Side-chain changes in a minibinder against a YchJ-like domain

The target is the YchJ-like middle NTF2-like domain-containing protein from Chlamydiota, possibly represented by a single domain.

Target sequence: MKCLCHSGLPHSECCGPYHARKILPESALQLMRSRYSAYAYKHPEYIIATTHPENPFFSKDSAAWTESILQFCKKTEFRGLKILEFVEGDQEAFVTFLAHIFQNGKDVSFQETSRFIKVGDRWLYHSMQ

Starting minibinder, 92 residues: QRKRRRLSAEDYIKQMEDALAQLKALIDNSDPDDAADNIKTAFQLFREVVRYYSLAKREKVSDEDMKKLKKLFKEFFKAMADYDKFIDKLDQ

This is the structural model for those sequences.
């Protein structure tokens, strides 16, 4: 089954191991792709676990945060992902991408530059630019 | 190019206030026939609010200004929930 990150690879050879927590993404790009597919596969626990505490959506009320992620997943159809640019330093990275998504039958596709911060050995999603 | 990042705390607050007002107007003034276009507009407003809030946190605006921004952020989320209910009622 092809991965919903739209890499063209089978899920088991792409984002599956990251979602199962068997391995950590080695780059912010791998993390970004795995988060896109985590939304598509409705894995709110992965989104929460990979979000930096400074992110505006970060919440200690994990039940409420989980529900908000699931509501977003429910109303959103994830149709594609294109990586436009990737800039990675030692502790900070930026991924620019085009997300092809629909909500309630409407094309709400967008481009974003996402900031990632490395904490220890883990890349975490920080915020959009 | 150097001026891209000279937004003040007042600018962030104004942008988030404007976005909140626009979203509330979409709820109050929306014709059901415009619902699809309004979904795109609401999503764009959502992303703008999240972006400005994130930039304000990164720029480390004052604690006083950050408190006001947090209040606006919470109010925007409440308005988005109301908007989602409005869209669900249209159920098309």
């Amino acid at each position: 089954m092809k991965c919903l990150c739209h890499s063209g690879l089978p899920h088991s050879e792409c984002c599956g191991p990251y979602h199962a927590r068997k391995i950590l993404p080695e780059s912010a790009l791998q993390l970004m792709r795995s988060r896109y597919s985590a939304y598509a596969y409705k894995h709110p626990e992965y989104i929460i676990a990979t979000t930096h505490p400074e992110n505006p959506f970060f919440s200690k009320d994990s039940a409420a945060w989980t529900e908000s992620i699931l509501q977003f997943c429910k109303k959103t159809e994830f149709r594609g992902l294109k990586i436009l640019e990737f800039v990675e330093g030692d502790q900070e990275a930026f991924v620019t991408f085009l997300a092809h998504i629909f909500q309630n039958g409407k094309d709400v596709s967008f481009q974003e530059t996402s900031r990632f911060i490395k904490v220890g050995d883990r890349w975490l999603y920080h915020s959009m630019q | 190019q150097r001026k891209r990042r000279r937004l003040s705390a007042e600018d962030y607050i104004k942008q988030m206030e404007d976005a909140l007002a626009q979203l509330k107007a979409l709820i109050d003034n929306s014709d059901p026939d415009d619902a699809a276009d309004n979904i795109k507009t609401a999503f764009q407003l959502f992303r703008e609010v999240v972006r400005y809030y994130s930039l304000a946190k990164r720029e480390k605006v004052s604690d006083e200004d950050m408190k006001k921004l947090k209040k606006l952020f919470k109010e925007f989320f409440k308005a988005m929930a109301d908007y989602d209910k409005f869209i669900d009622k249209l159920d098309q």

All structures and binding outcomes here come from prediction, and none from experiment.

1. The first step, R51I/S54L/D84Y, scores far below the starting design, which remains the incumbent. No reliable binding pose emerges. In the incumbent, R51 on binder helix 2 lies against target M128 and Q129 and hydrogen-bonds to the Q129 backbone, nearby S54 only grazes the target, and D84 on helix 3 forms a salt bridge with target K75. Isoleucine cannot donate that bond and tyrosine lacks the charge, so either loss may contribute.

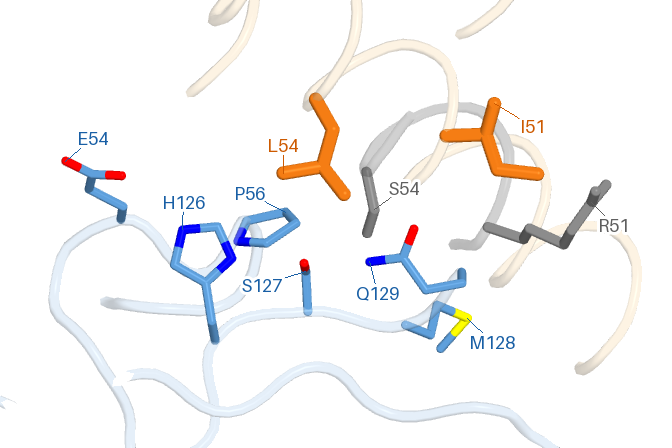
R51I and S54L near target P56, M128 and Q129, with old side chains in gray, new ones in orange and target residues in blue. Throughout, dashed lines are the polar contacts of just the one model drawn; the discussion ignores those that don't recur across predictions.

2. With A36V/I39V/R47Q, predicted binding is greatly reduced. The variant cannot be placed with confidence. On binder helix 2, A36 brushes target K106 and I39 rests on target N104 and K106. R47 lies on target F110, hydrogen-bonds to the Q111 backbone and pairs with E112. Shorter, uncharged glutamine cannot fill all these roles, making it a plausible cause.

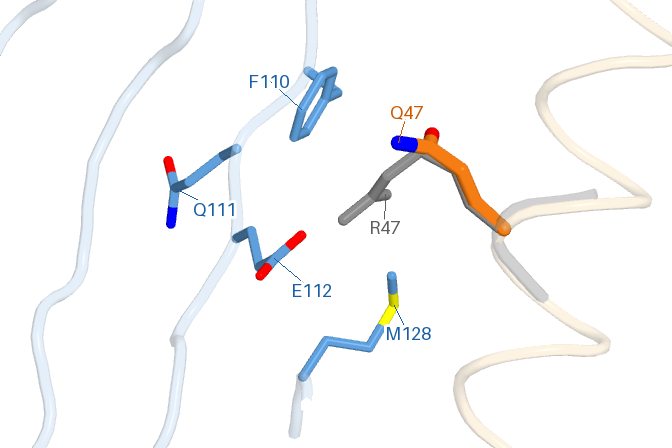
R47Q, superimposed on the incumbent's pose, beside target F110, Q111 and E112.

3. V50G/R51Y/R58K is predicted to be strongly deleterious. Its pose is uncertain. Glycine removes the helix 2 side chain that meets target F57 and M128, and tends to destabilize helices. Binder R51 is also lost, while lysine keeps the charge but not the shape of R58, which pairs with target E92, hydrogen-bonds to Q129 and lies near the like-charged R115. These effects cannot be separated.

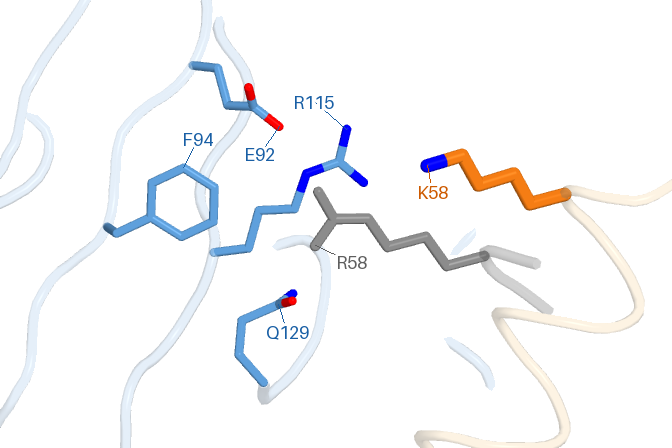
R58K with target E92, R115 and Q129.

4. The modelled interface deteriorates sharply with R51M/F77E/I87L. No dependable complex is obtained. On binder helix 3, F77 sits against target F57, where a charged glutamate would probably be unwelcome, whereas I87 scarcely reaches target N104. Methionine at binder position 51 offers length but cannot reproduce arginine's hydrogen bond.

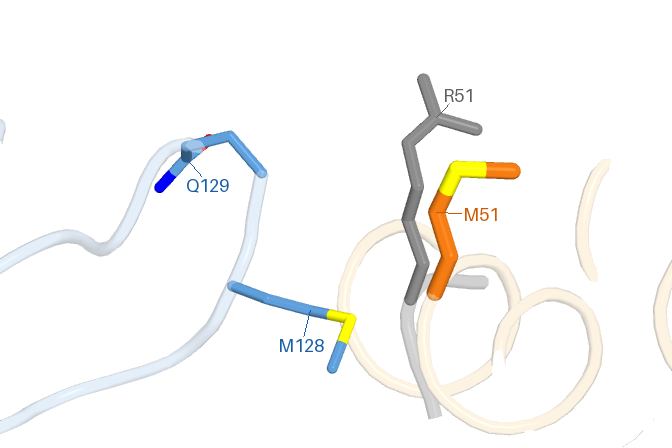
R51M, overlaid on the incumbent's pose, with target M128 and Q129.

5. A36G/F46L/S62D leaves predicted binding essentially unchanged and is not retained. Binder G36 grazes target K106 as alanine did, and loop position 62 still makes no lasting contact. L46 on helix 2 gives up the phenylalanine's contact with target F57. Binder D37 also loses its salt bridge to target K106, and R58 its contact with target R115. None of these interactions appears indispensable.

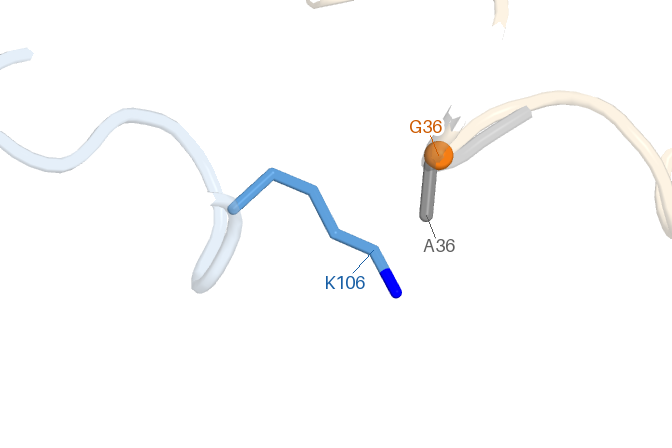
A36G next to target K106.

6. F43Q/D84T scores far below the incumbent. The prediction settles on no clear pose. F43, on binder helix 2, covers a hydrophobic patch formed by target I101, V108 and F110, for which polar glutamine is probably a poor partner. Threonine simultaneously removes the charge that pairs binder D84 with target K75, so the cause remains ambiguous.

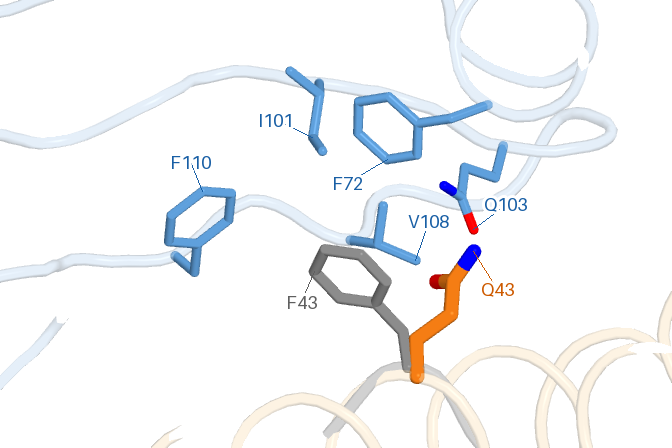
F43Q, superimposed on the incumbent's pose, among target I101, V108 and F110.

7. Predicted binding falls steeply with R47K/R51P. The binder has no well-defined placement. Lysine could still attract target E112, but lacks the flat guanidinium group with which arginine can form several hydrogen bonds at once. Proline removes the side chain that reaches target M128 and Q129, and may also kink binder helix 2.

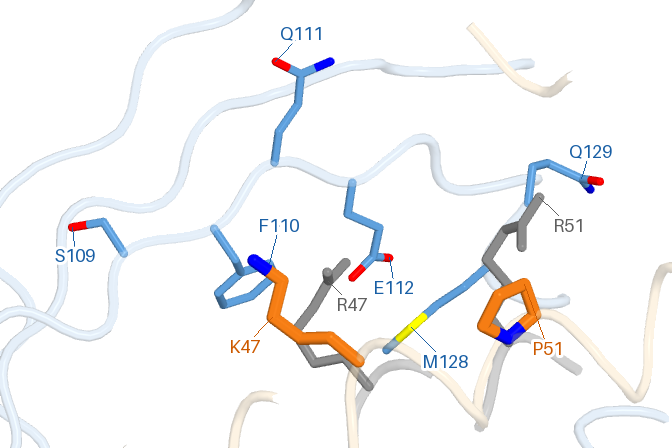
R47K and R51P facing target F110, Q111, E112, M128 and Q129.

8. F43L/K57I is predicted to be neutral, and the incumbent stays. Binder L43 keeps contact with target V108 but not I101 or F110. I57, on helix 2, loses the lysine's hydrogen bond to the backbone of target E54. Binder R47 also loses its bonds to target Q111 and E112, while binder F76 gains contact with target F57, perhaps in compensation. A smaller hydrophobic residue thus seems tolerable at position 43, and the polar bonds of R47 may not be its whole contribution.

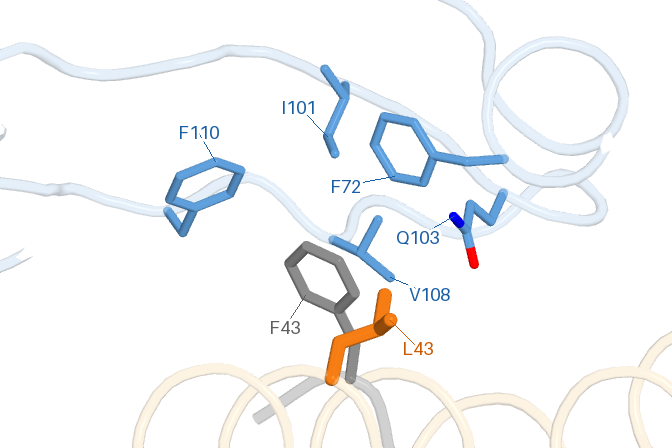
F43L with target I101, V108 and F110.

9. F43H/R47H/I87F is predicted to be highly deleterious. No trustworthy pose is found. Histidine is more polar than the phenylalanine it replaces on the target's hydrophobic patch, and at binder position 47 it is shorter than arginine and mostly uncharged. Both changes may weaken contact around target F110, although added bulk at binder position 87 could also matter.

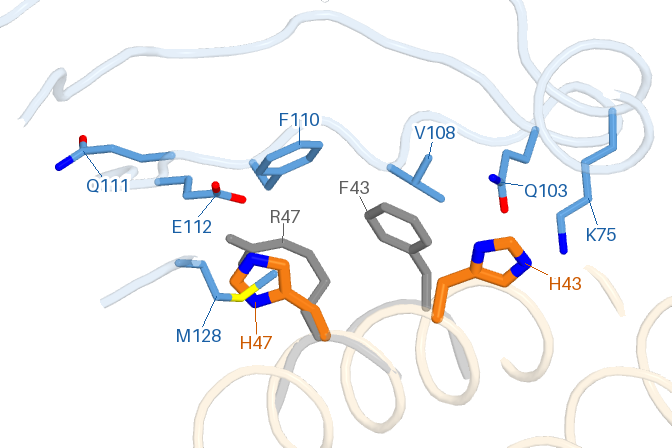
F43H and R47H, overlaid on the incumbent's pose, near target V108, F110 and E112.

10. I39V/R51N scores below the incumbent. Binder V39 keeps contact with target N104 and exchanges K106 for Q103. N51 still meets target M128 but loses both its packing and its hydrogen bond with Q129, and binder R58 loses contact with target R115. Asparagine's shorter reach is a likely cause. Since a pose survives, neither change alone seems sufficient to explain the earlier loss of pose when these positions were altered.

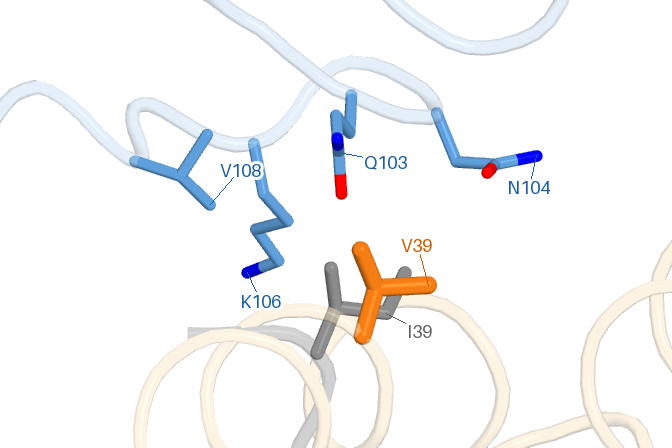
I39V beside target Q103, N104 and K106.

11. With A36I/R51E/F77A, the modelled interface deteriorates severely. Its geometry becomes uncertain. Glutamate reverses the charge at binder position 51 and cannot donate a hydrogen bond to target Q129, while alanine removes most of the side chain that meets target F57. Both seem likelier causes than the isoleucine at the interface edge near target K106.

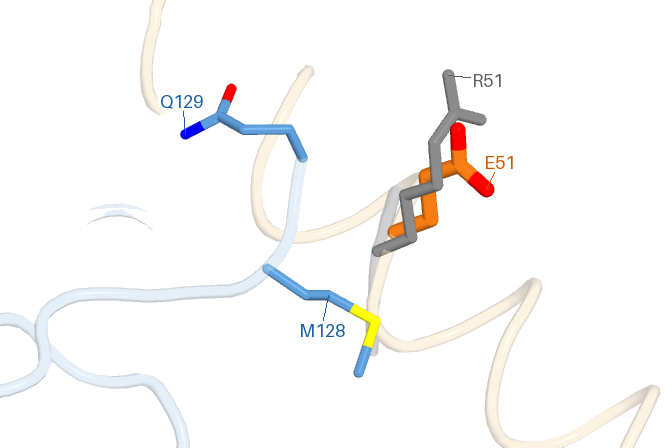
R51E, superimposed on the incumbent's pose, with target M128 and Q129.

12. F43H/R47M greatly reduces predicted binding. Again the binder cannot be reliably positioned. Methionine could lie against target F110 but offers no charge for E112, and histidine makes binder position 43 more polar. Together with step 9, this suggests that the pair facing target F110 is sensitive, without showing which member matters more.

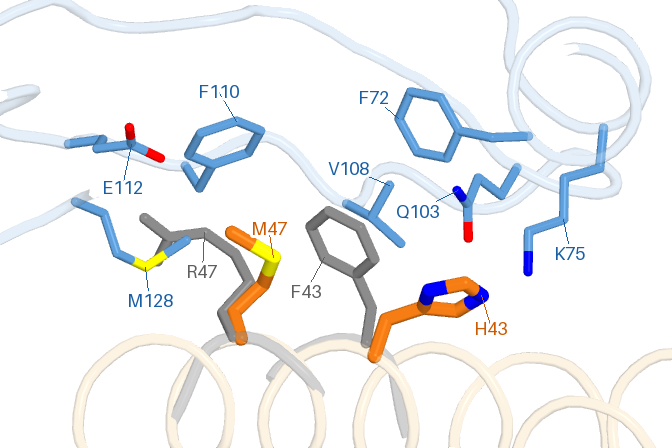
F43H and R47M, overlaid on the incumbent's pose, near target V108, F110 and E112.

13. D34T/L55R improves predicted binding and becomes the incumbent. Binder loop position 34 has no persistent target contact before or after, and R55 on helix 2 loses the leucine's faint contact with target Q129. Binder R58 no longer lies against target R115, which might relieve repulsion, but this also occurs without benefit in steps 5 and 10. The contacts do not explain the gain.

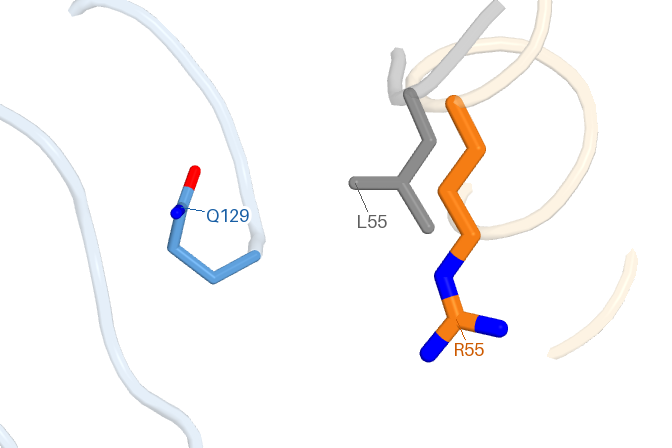
L55R near target Q129.

14. V50T/F77T/I87S scores below the new incumbent. Binder T50 still meets target F57 and M128, but brings a hydroxyl to a nonpolar surface. T77 only skims target F57, and S87 only skims target N104, on which I87 rests in this incumbent. Smaller or more polar side chains probably give poorer hydrophobic packing, though no single change is isolated.

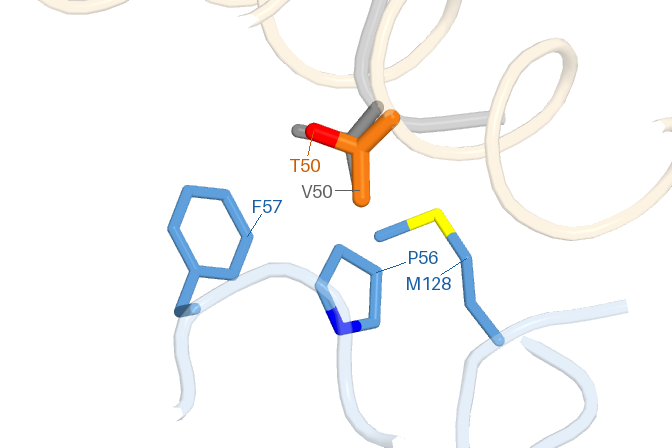
V50T against target P56, F57 and M128.

15. S54D/D91E is predicted to be strongly deleterious. Binder S54 lightly touches target P56, S127 and M128, whereas D54 presses on P56, and binder F73 on helix 3 loses its own contact with that proline. In the binder's terminal loop, E91 loses the hydrogen bond that D91 makes to target N104. A carboxylate crowded against the proline may be costly, although the lost bond could contribute too.

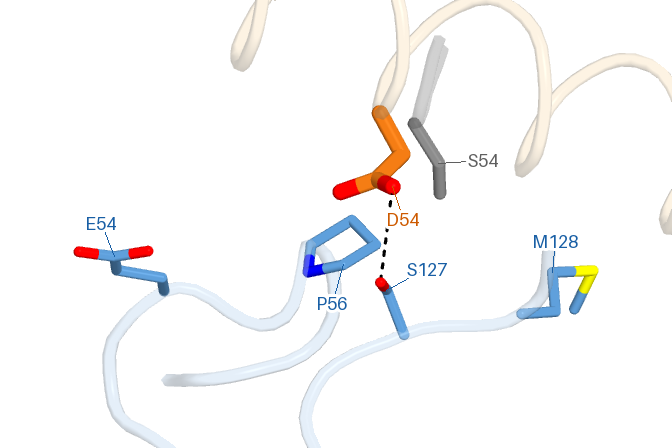
S54D near target E54, P56, S127 and M128.

16. R2Y/K67A/F77M scores above the incumbent and is carried forward. Binder positions 2, in a loop, and 67, on helix 3, have no stable target contact in either design. M77 packs against target F57 as phenylalanine did. A flexible, hydrophobic methionine may fit there better, but the contacts show no clear advantage and the other changes may act indirectly.

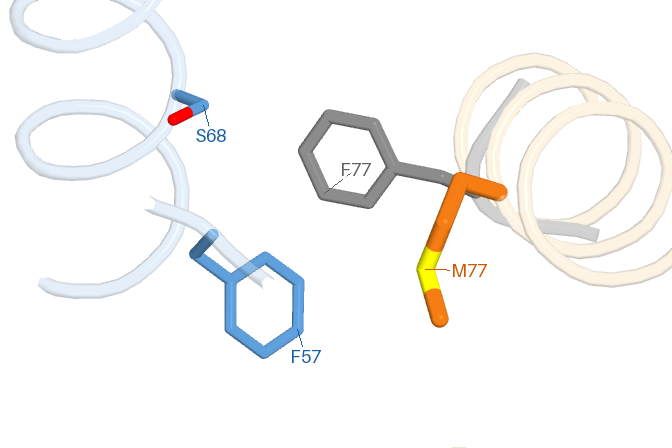
F77M with target F57 and S68.

The best design combines R2Y/D34T/L55R/K67A/F77M. It scores far above the starting design and has a confidently predicted interface.

Final sequence: QYKRRRLSAEDYIKQMEDALAQLKALIDNSDPDTAADNIKTAFQLFREVVRYYSRAKREKVSDEDMAKLKKLFKEFMKAMADYDKFIDKLDQ

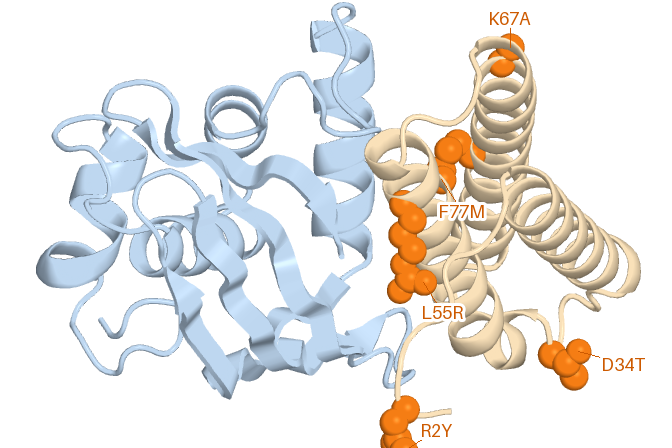
The final complex, with the target in pale blue, the binder in pale orange and side chains that differ from the start as orange spheres.

The predictions favor hydrophobic cover of two target surfaces, although the combined changes make individual assignments provisional. Target I101, V108 and F110 suit phenylalanine at binder position 43, with leucine apparently tolerated. The surface around target P56, F57 and M128 suits binder V50, Y53 and F73, together with a large nonpolar residue at 77, such as the methionine of the best design.

The predictions also favor arginine at binder positions 47 and 51, where it combines packing with polar bonds: R47 to target Q111 and E112, and R51 to target Q129. Every variant replacing either scores below its incumbent. Binder D84 opposite target K75 and the small S54 are likewise worth keeping, while positions 36, 46 and 57 appear more permissive. The changes to avoid are polar residues at binder positions 43, 50 and 77, drastic shortening at 50 or 77, glycine or proline in the middle of helix 2, and acidic side chains at 51 or 54.